# Fitting an antibody to the helical face of an HPt domain

A helical surface that mixes oily and charged side chains poses a chemical problem. A binder gains by covering methionine, isoleucine and phenylalanine, but the neighboring arginines, lysines and aspartates still need water or a polar partner. The target here, an HPt domain-containing protein from Nitrospirota, presents such a surface to an antibody Fv. Every structure and binding effect described here is computed, and none is measured.

Target sequence: MEGGKDDGKIVVTVDSKFKDRMPKFLQSRQKDAKEMEDSVKQGDYPSIKMQGGMIKKSSETFGLEDLKNLGQAIETAANLKDSGKIKELLQQYSDYVSKLEIQC

Starting Fv: VH: EVQLVESGGGVVQPGGSLRLSCAASGFTLSFYDISWIRQAPGKGLEWVSGIYGVRGKIYYRDSVKGRFTISRDNSRKTLYLQMNSLRAEDTAVYYCARASSDLSPYGALAYWGQGTTVTVSS VL: DIVMTQTPLSLPVTPGEPASISCRSNQDLLNSYGFTLLEWYLQKPGQSPRLLIYKASDRYSGVPDRFSGSGAGTDFTLRISRVEAEDVGVYYCMQSLSALYTFGQGTKVDIK

The prefixes H: and L: mark the antibody's heavy and light chains, and residues without a prefix belong to the target. Numbering runs sequentially along each chain. A script chooses the mutations, and each trial modifies the current lead and is compared with it.

## Trial 1: H:S101P and L:G34F

H:S101, in CDR-H3, has no stable target contact, while L:G34, in CDR-L1, forms a backbone hydrogen bond to R21. Together the mutations are predicted to be helpful, and both enter the current lead.

L:F34 lies against R21, F25 and F62, and H:P101 grazes M50. Nearby, L:Y33 gains a hydrogen bond to D32, while L:L30 lets go of R21 and K24. Covering the aromatic patch is a plausible source of the gain, although neither mutation is tested alone.

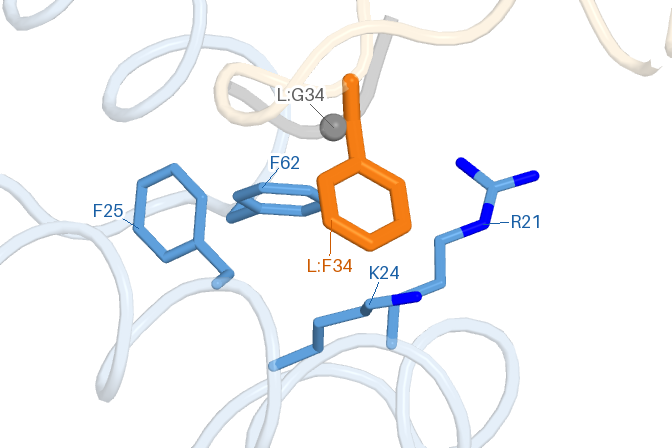
L:G34F with R21, K24, F25 and F62, showing the old residue in gray, the new one in orange and target residues in blue. These views use one predicted model apiece and draw its polar contacts as dashes; the text follows the consensus of the predictions, so the two can differ.

## Trial 2: L:Y101L

L:Y101 sits in CDR-L3 without a lasting hold on the target. Leucine here is predicted to be helpful and is carried forward.

It makes no lasting contact either, but L:S32 gains a further hydrogen bond to R29. The effect is presumably indirect, perhaps through the way CDR-L3 supports CDR-L1.

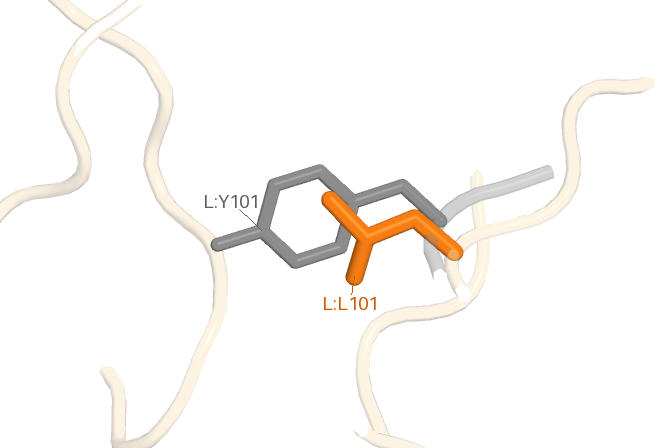
L:Y101L, with no target residue near enough to draw.

## Trial 3: L:F34W and L:F35G

L:F34 covers R21, F25 and F62, and its neighbor L:F35 rests on M54, K57 and S58. The pair is predicted to be very harmful, so the current lead stays.

The variant cannot be placed reliably on the target, leaving its contacts unknown. Tryptophan may crowd the patch, while glycine removes a ring and may loosen the loop. Either could be responsible.

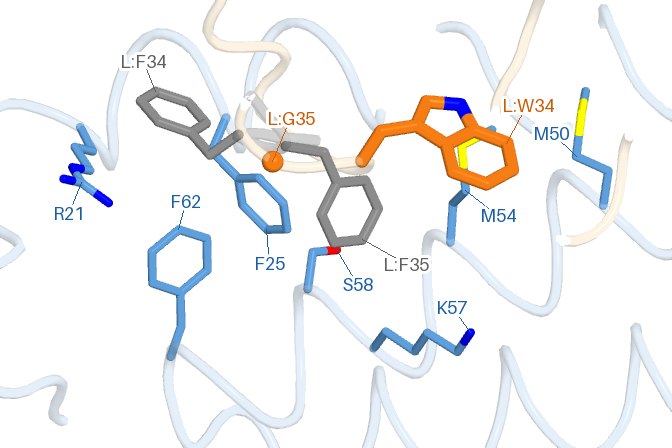
L:F34W and L:F35G laid onto the earlier design's pose, with R21, F25, M54, K57, S58 and F62.

## Trial 4: L:S32D

L:S32, in CDR-L1, holds R29 through the backbone and through the hydrogen bond gained in trial 2. Aspartate is predicted to be harmful and is dropped.

L:D32 keeps the backbone bond and touches S28, but loses the other bond and forms no salt bridge with R29. Opposite charges need suitable geometry to pair, and the small serine hydroxyl probably fits this spot better.

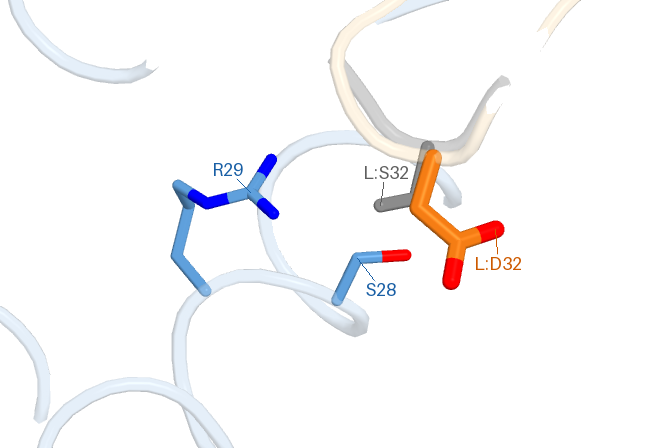
L:S32D beside S28 and R29.

## Trial 5: H:R55D and H:P101V

H:R55, in CDR-H2, forms a salt bridge with D44, hydrogen-bonds to S39 and leans on Q42. H:P101 only brushes M50. This combination is predicted to be strongly harmful, and neither change is kept.

H:D55 retains just a faint touch on Q42, while H:V101 reaches P46 and H:V54 meets Q42. The likely cost is losing the arginine's polar bonds and putting an acid near D44, though the valine may contribute.

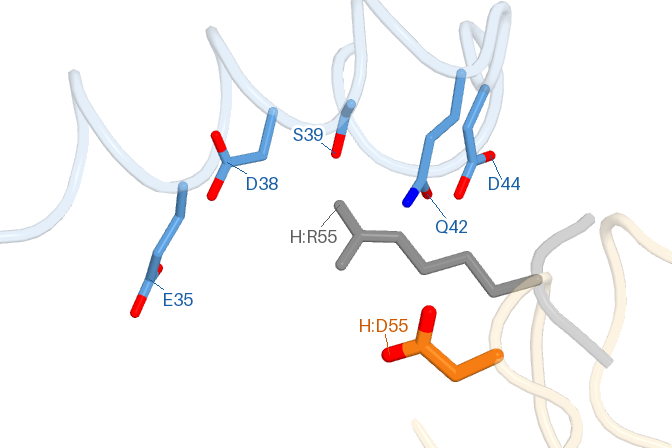
H:R55D among E35, D38, S39, Q42 and D44.

## Trial 6: H:F31Y

H:F31, in CDR-H1, rests against P46. Adding a hydroxyl to its ring is predicted to be helpful, and the tyrosine joins the current lead.

H:Y31 preserves the P46 contact and adds a hydrogen bond to K81. The benefit probably comes from reaching a polar partner without giving up existing packing.

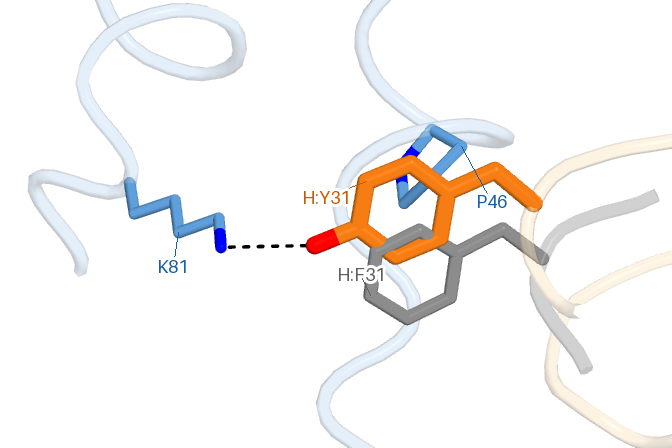
H:F31Y with P46 and K81.

## Trial 7: L:A99G

L:A99, in CDR-L3, has no persistent target contact. Removing its methyl group is predicted to be harmless but brings no clear gain, so alanine stays.

Glycine does not engage the target either, which suggests that the interface depends little on this methyl group.

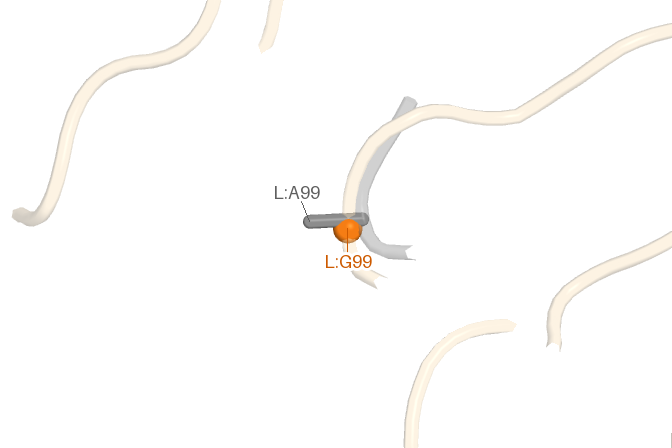
L:A99G, with no target residue within drawing range.

## Trial 8: H:P101L

H:P101 makes only glancing contact with M50. The prediction for leucine is neutral, and the current lead keeps proline.

H:L101 settles against P46, yet the design fares about the same. The position appears to tolerate another nonpolar residue, and an added contact need not bring an advantage.

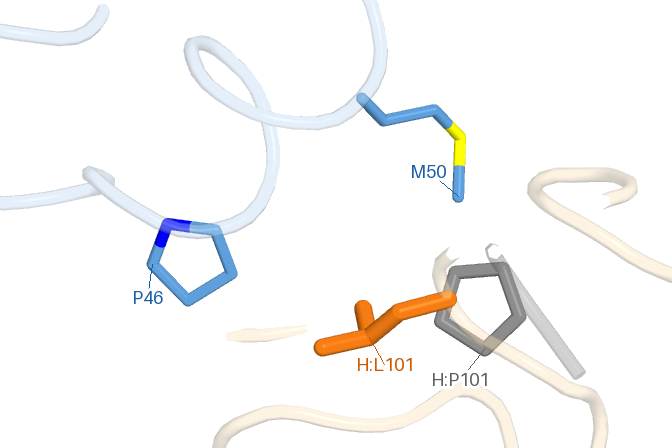
H:P101L near P46 and M50.

## Trial 9: H:S104L and L:F34M

H:S104, in CDR-H3, skims M50, while L:F34 now contacts R21, K24, F25 and F62. Changing both is predicted to be harmful, and the variant is set aside.

H:L104 spreads over M50, G53, M54 and K57, H:Y106 meets M50, and L:M34 keeps the phenylalanine's partners. These contacts do not explain the loss. Flexible methionine may fit less snugly than a ring, or leucine may strain CDR-H3.

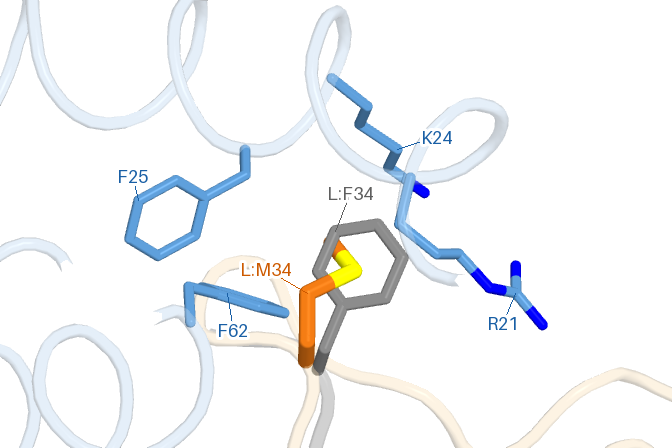
L:F34M with R21, K24, F25 and F62.

## Trial 10: L:Y33D

L:Y33, in CDR-L1, nestles against R29, M54 and I55 and hydrogen-bonds to Q51. Aspartate is predicted to be severely harmful, leaving the current lead unchanged.

No dependable bound arrangement emerges. A short, charged side chain probably cannot replace a ring against M54 and I55, even with the positive R29 close by.

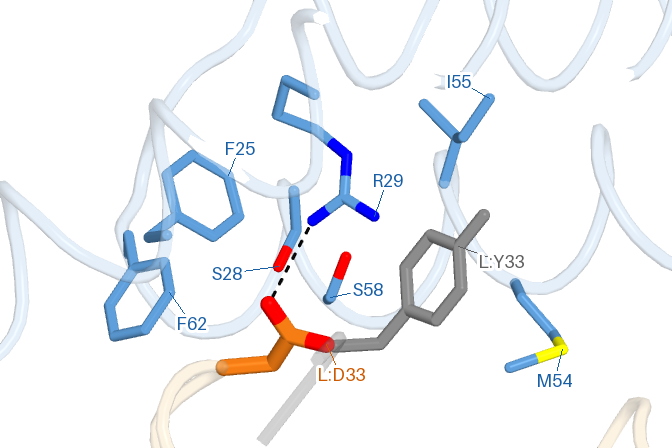
L:Y33D with surrounding target residues including F25, R29, M54 and I55.

## Trial 11: L:S32Y

In the current lead, L:S32 is still hydrogen-bonded to R29. A tyrosine here is predicted to be very harmful and is not adopted.

Like aspartate, it touches S28 and keeps only the backbone bond to R29. Both replacements are larger than serine, so limited room could explain both results, with the bulkier residue costing more.

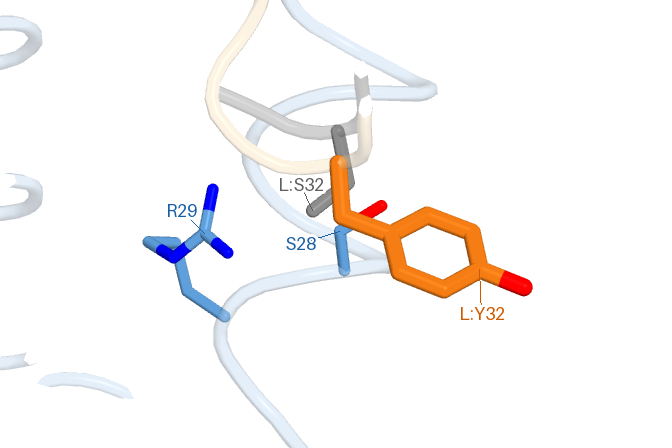
L:S32Y beside S28 and R29.

## Trial 12: L:N31Y and L:S32D

L:N31 lightly touches M54, next to L:S32 and its bonds to R29. The double mutation is predicted to be highly harmful, and the current lead stands.

The model finds no trustworthy placement for this variant. L:S32D alone is less damaging in trial 4, though on an earlier lead. That suggests L:N31Y adds to the harm, possibly by distorting CDR-L1.

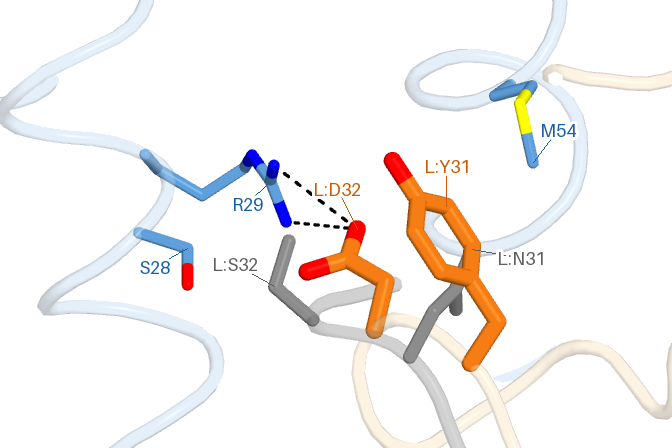
L:N31Y and L:S32D with S28, R29 and M54.

## Trial 13: H:P101D and L:F34L

H:P101 grazes M50, and L:F34 lies across R21, K24, F25 and F62. These substitutions are predicted to be harmful together, so neither goes forward.

H:D101 still grazes M50, while L:L34 keeps R21, F25 and F62 but no longer reaches K24. Leucine may cover the patch less well, or a charge beside M50 may be costly. This trial cannot separate those explanations.

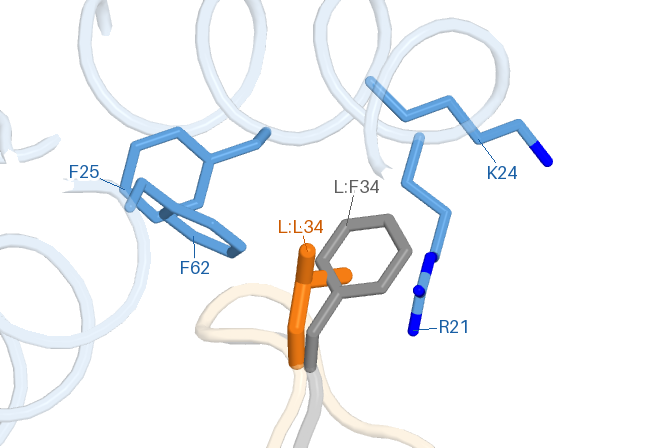
L:F34L with R21, K24, F25 and F62.

## Trial 14: H:R55Y and L:F34W

H:R55 engages S39, Q42 and D44, while L:F34 covers R21, K24, F25 and F62. A strongly harmful effect is predicted, and both mutations are discarded.

H:Y55 keeps only Q42, and L:W34 keeps only R21 and F62. H:Y31 also loses its bond to K81, and L:F35 comes away from S58. Tyrosine cannot supply a salt bridge, and the scattered losses suggest that the Fv sits differently on the target.

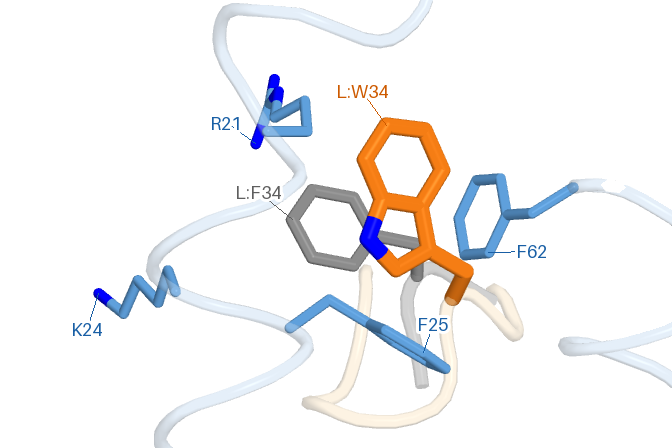
L:F34W with R21, K24, F25 and F62.

## Trial 15: H:R55L and L:F34L

The arginine paired with D44 and the phenylalanine on the F25 and F62 patch both become leucine. This is predicted to be very harmful, so the current lead is retained.

H:L55 touches Q42 but has no bond to S39 or D44, and L:L34 loses K24. L:L30 returns to R21, while L:S32 gives up a hydrogen bond to R29. The damage exceeds that of trial 13, which shares L:F34L, pointing toward the lost arginine without isolating it.

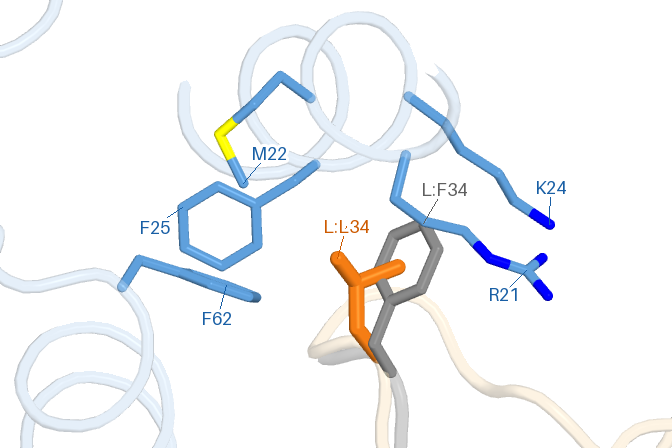
L:F34L among R21, M22, K24, F25 and F62.

## Trial 16: L:Y33T

L:Y33 combines contact with R29, M54 and I55 with a hydrogen bond to Q51. Threonine is predicted to be severely harmful, and tyrosine remains.

The variant has no reliable modelled position on the target. Threonine offers a hydroxyl, but is probably too short to reach Q51 or fill the space left by the ring.

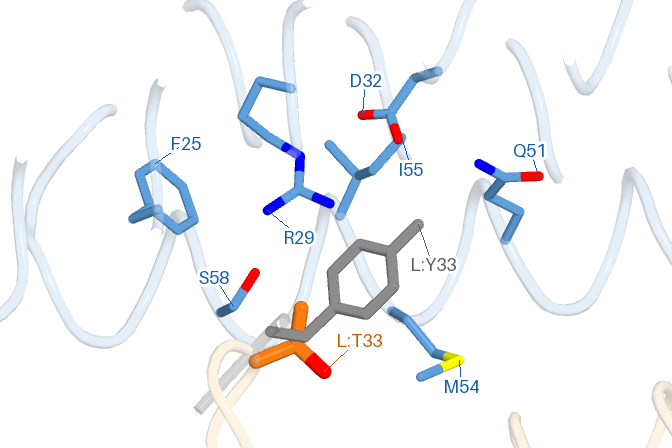
L:Y33T with nearby target residues including R29, Q51, M54 and I55.

## Trial 17: L:Y33W

The same tyrosine, bonded to Q51 and resting on R29, M54 and I55, now becomes tryptophan. The change is predicted to be highly harmful and is not kept.

L:W33 contacts R29, M50, Q51, M54 and I55, and H:P101 rests more fully on M50. However, the hydrogen bond to Q51 disappears, as does a bond from L:S32 to R29. Broader packing apparently cannot make up for disturbed polar geometry.

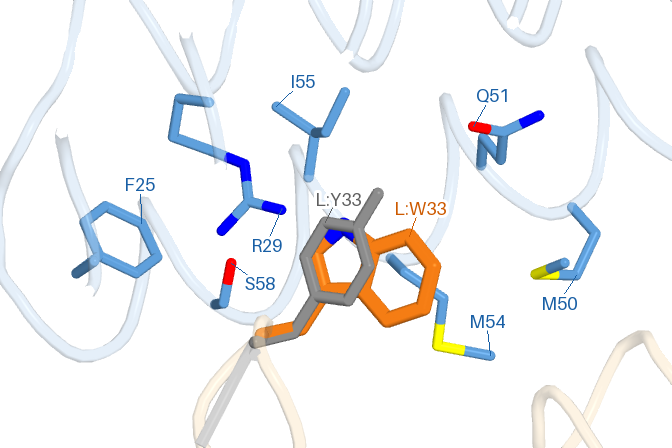
L:Y33W with nearby target residues including R29, M50, Q51, M54 and I55.

## Trial 18: H:S100P

H:S100, in CDR-H3, has no consistent contact with the target. Proline is predicted to be very harmful, and serine stays.

H:P100 also lacks a consistent contact, but other residues respond. H:R55 gains a hydrogen bond to Q42, while H:Y31 loses its bond to K81, L:S32 loses a bond to R29, and L:Y33 leaves I55. Proline restricts the backbone and lacks an amide hydrogen, so it may reshape CDR-H3 and shift the surrounding loops.

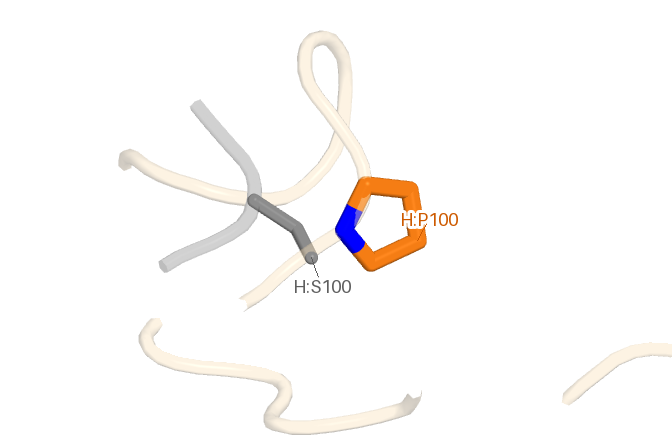
H:S100P, with no target residue close enough to show.

## The resulting design

The best design overall comes from trial 6 and carries H:F31Y, H:S101P, L:G34F and L:Y101L. It is predicted to be a large improvement on the start, and its interface is modelled with confidence.

Final Fv: VH: EVQLVESGGGVVQPGGSLRLSCAASGFTLSYYDISWIRQAPGKGLEWVSGIYGVRGKIYYRDSVKGRFTISRDNSRKTLYLQMNSLRAEDTAVYYCARASPDLSPYGALAYWGQGTTVTVSS VL: DIVMTQTPLSLPVTPGEPASISCRSNQDLLNSYFFTLLEWYLQKPGQSPRLLIYKASDRYSGVPDRFSGSGAGTDFTLRISRVEAEDVGVYYCMQSLSALLTFGQGTKVDIK

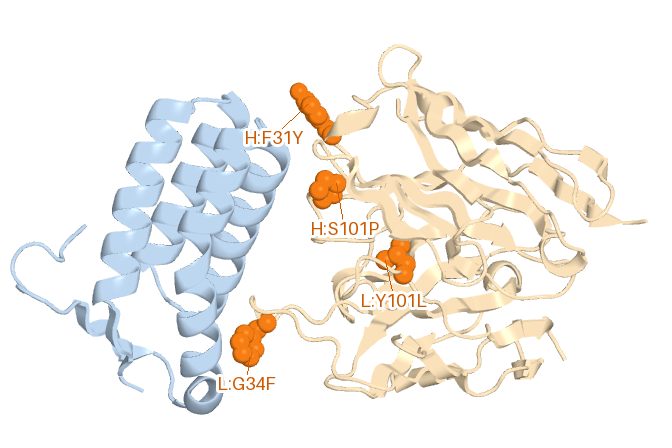
The final complex, with the target in pale blue, the binder in pale orange and side chains that differ from the start as orange spheres.

## What this target wants from a binder

The predictions favor a closely fitted run of aromatic residues in CDR-L1. The clearest preference is for L:Y33, which covers M54 and I55 while bonding to Q51. Aspartate, threonine and tryptophan all fare much worse there. Beside it, small, polar L:S32 suits R29 better than an acid or a large ring. L:F34 on F25 and F62, and L:F35 on M54, K57 and S58, also appear favored, although that evidence comes from paired mutations.

On the heavy chain, the predictions favor H:Y31, with a ring for P46 and a hydroxyl for K81. They also point to a long, positive side chain, H:R55, reaching S39 and D44, again judging from paired changes. H:V54 against D44 and P46, and H:P105 against M50 and M54, add packing, but neither is varied. L:K55 sits near the like-charged K57, a possible repulsion that remains untested.

The changes to avoid are those that resize the CDR-L1 rings, enlarge L:S32, replace H:S100 with proline or trade hydrogen bonds for bulk. Residues away from the target deserve attention too, as L:Y101L shows. Across this site, the predictions favor covering the nonpolar patches while keeping the polar bonds around them intact.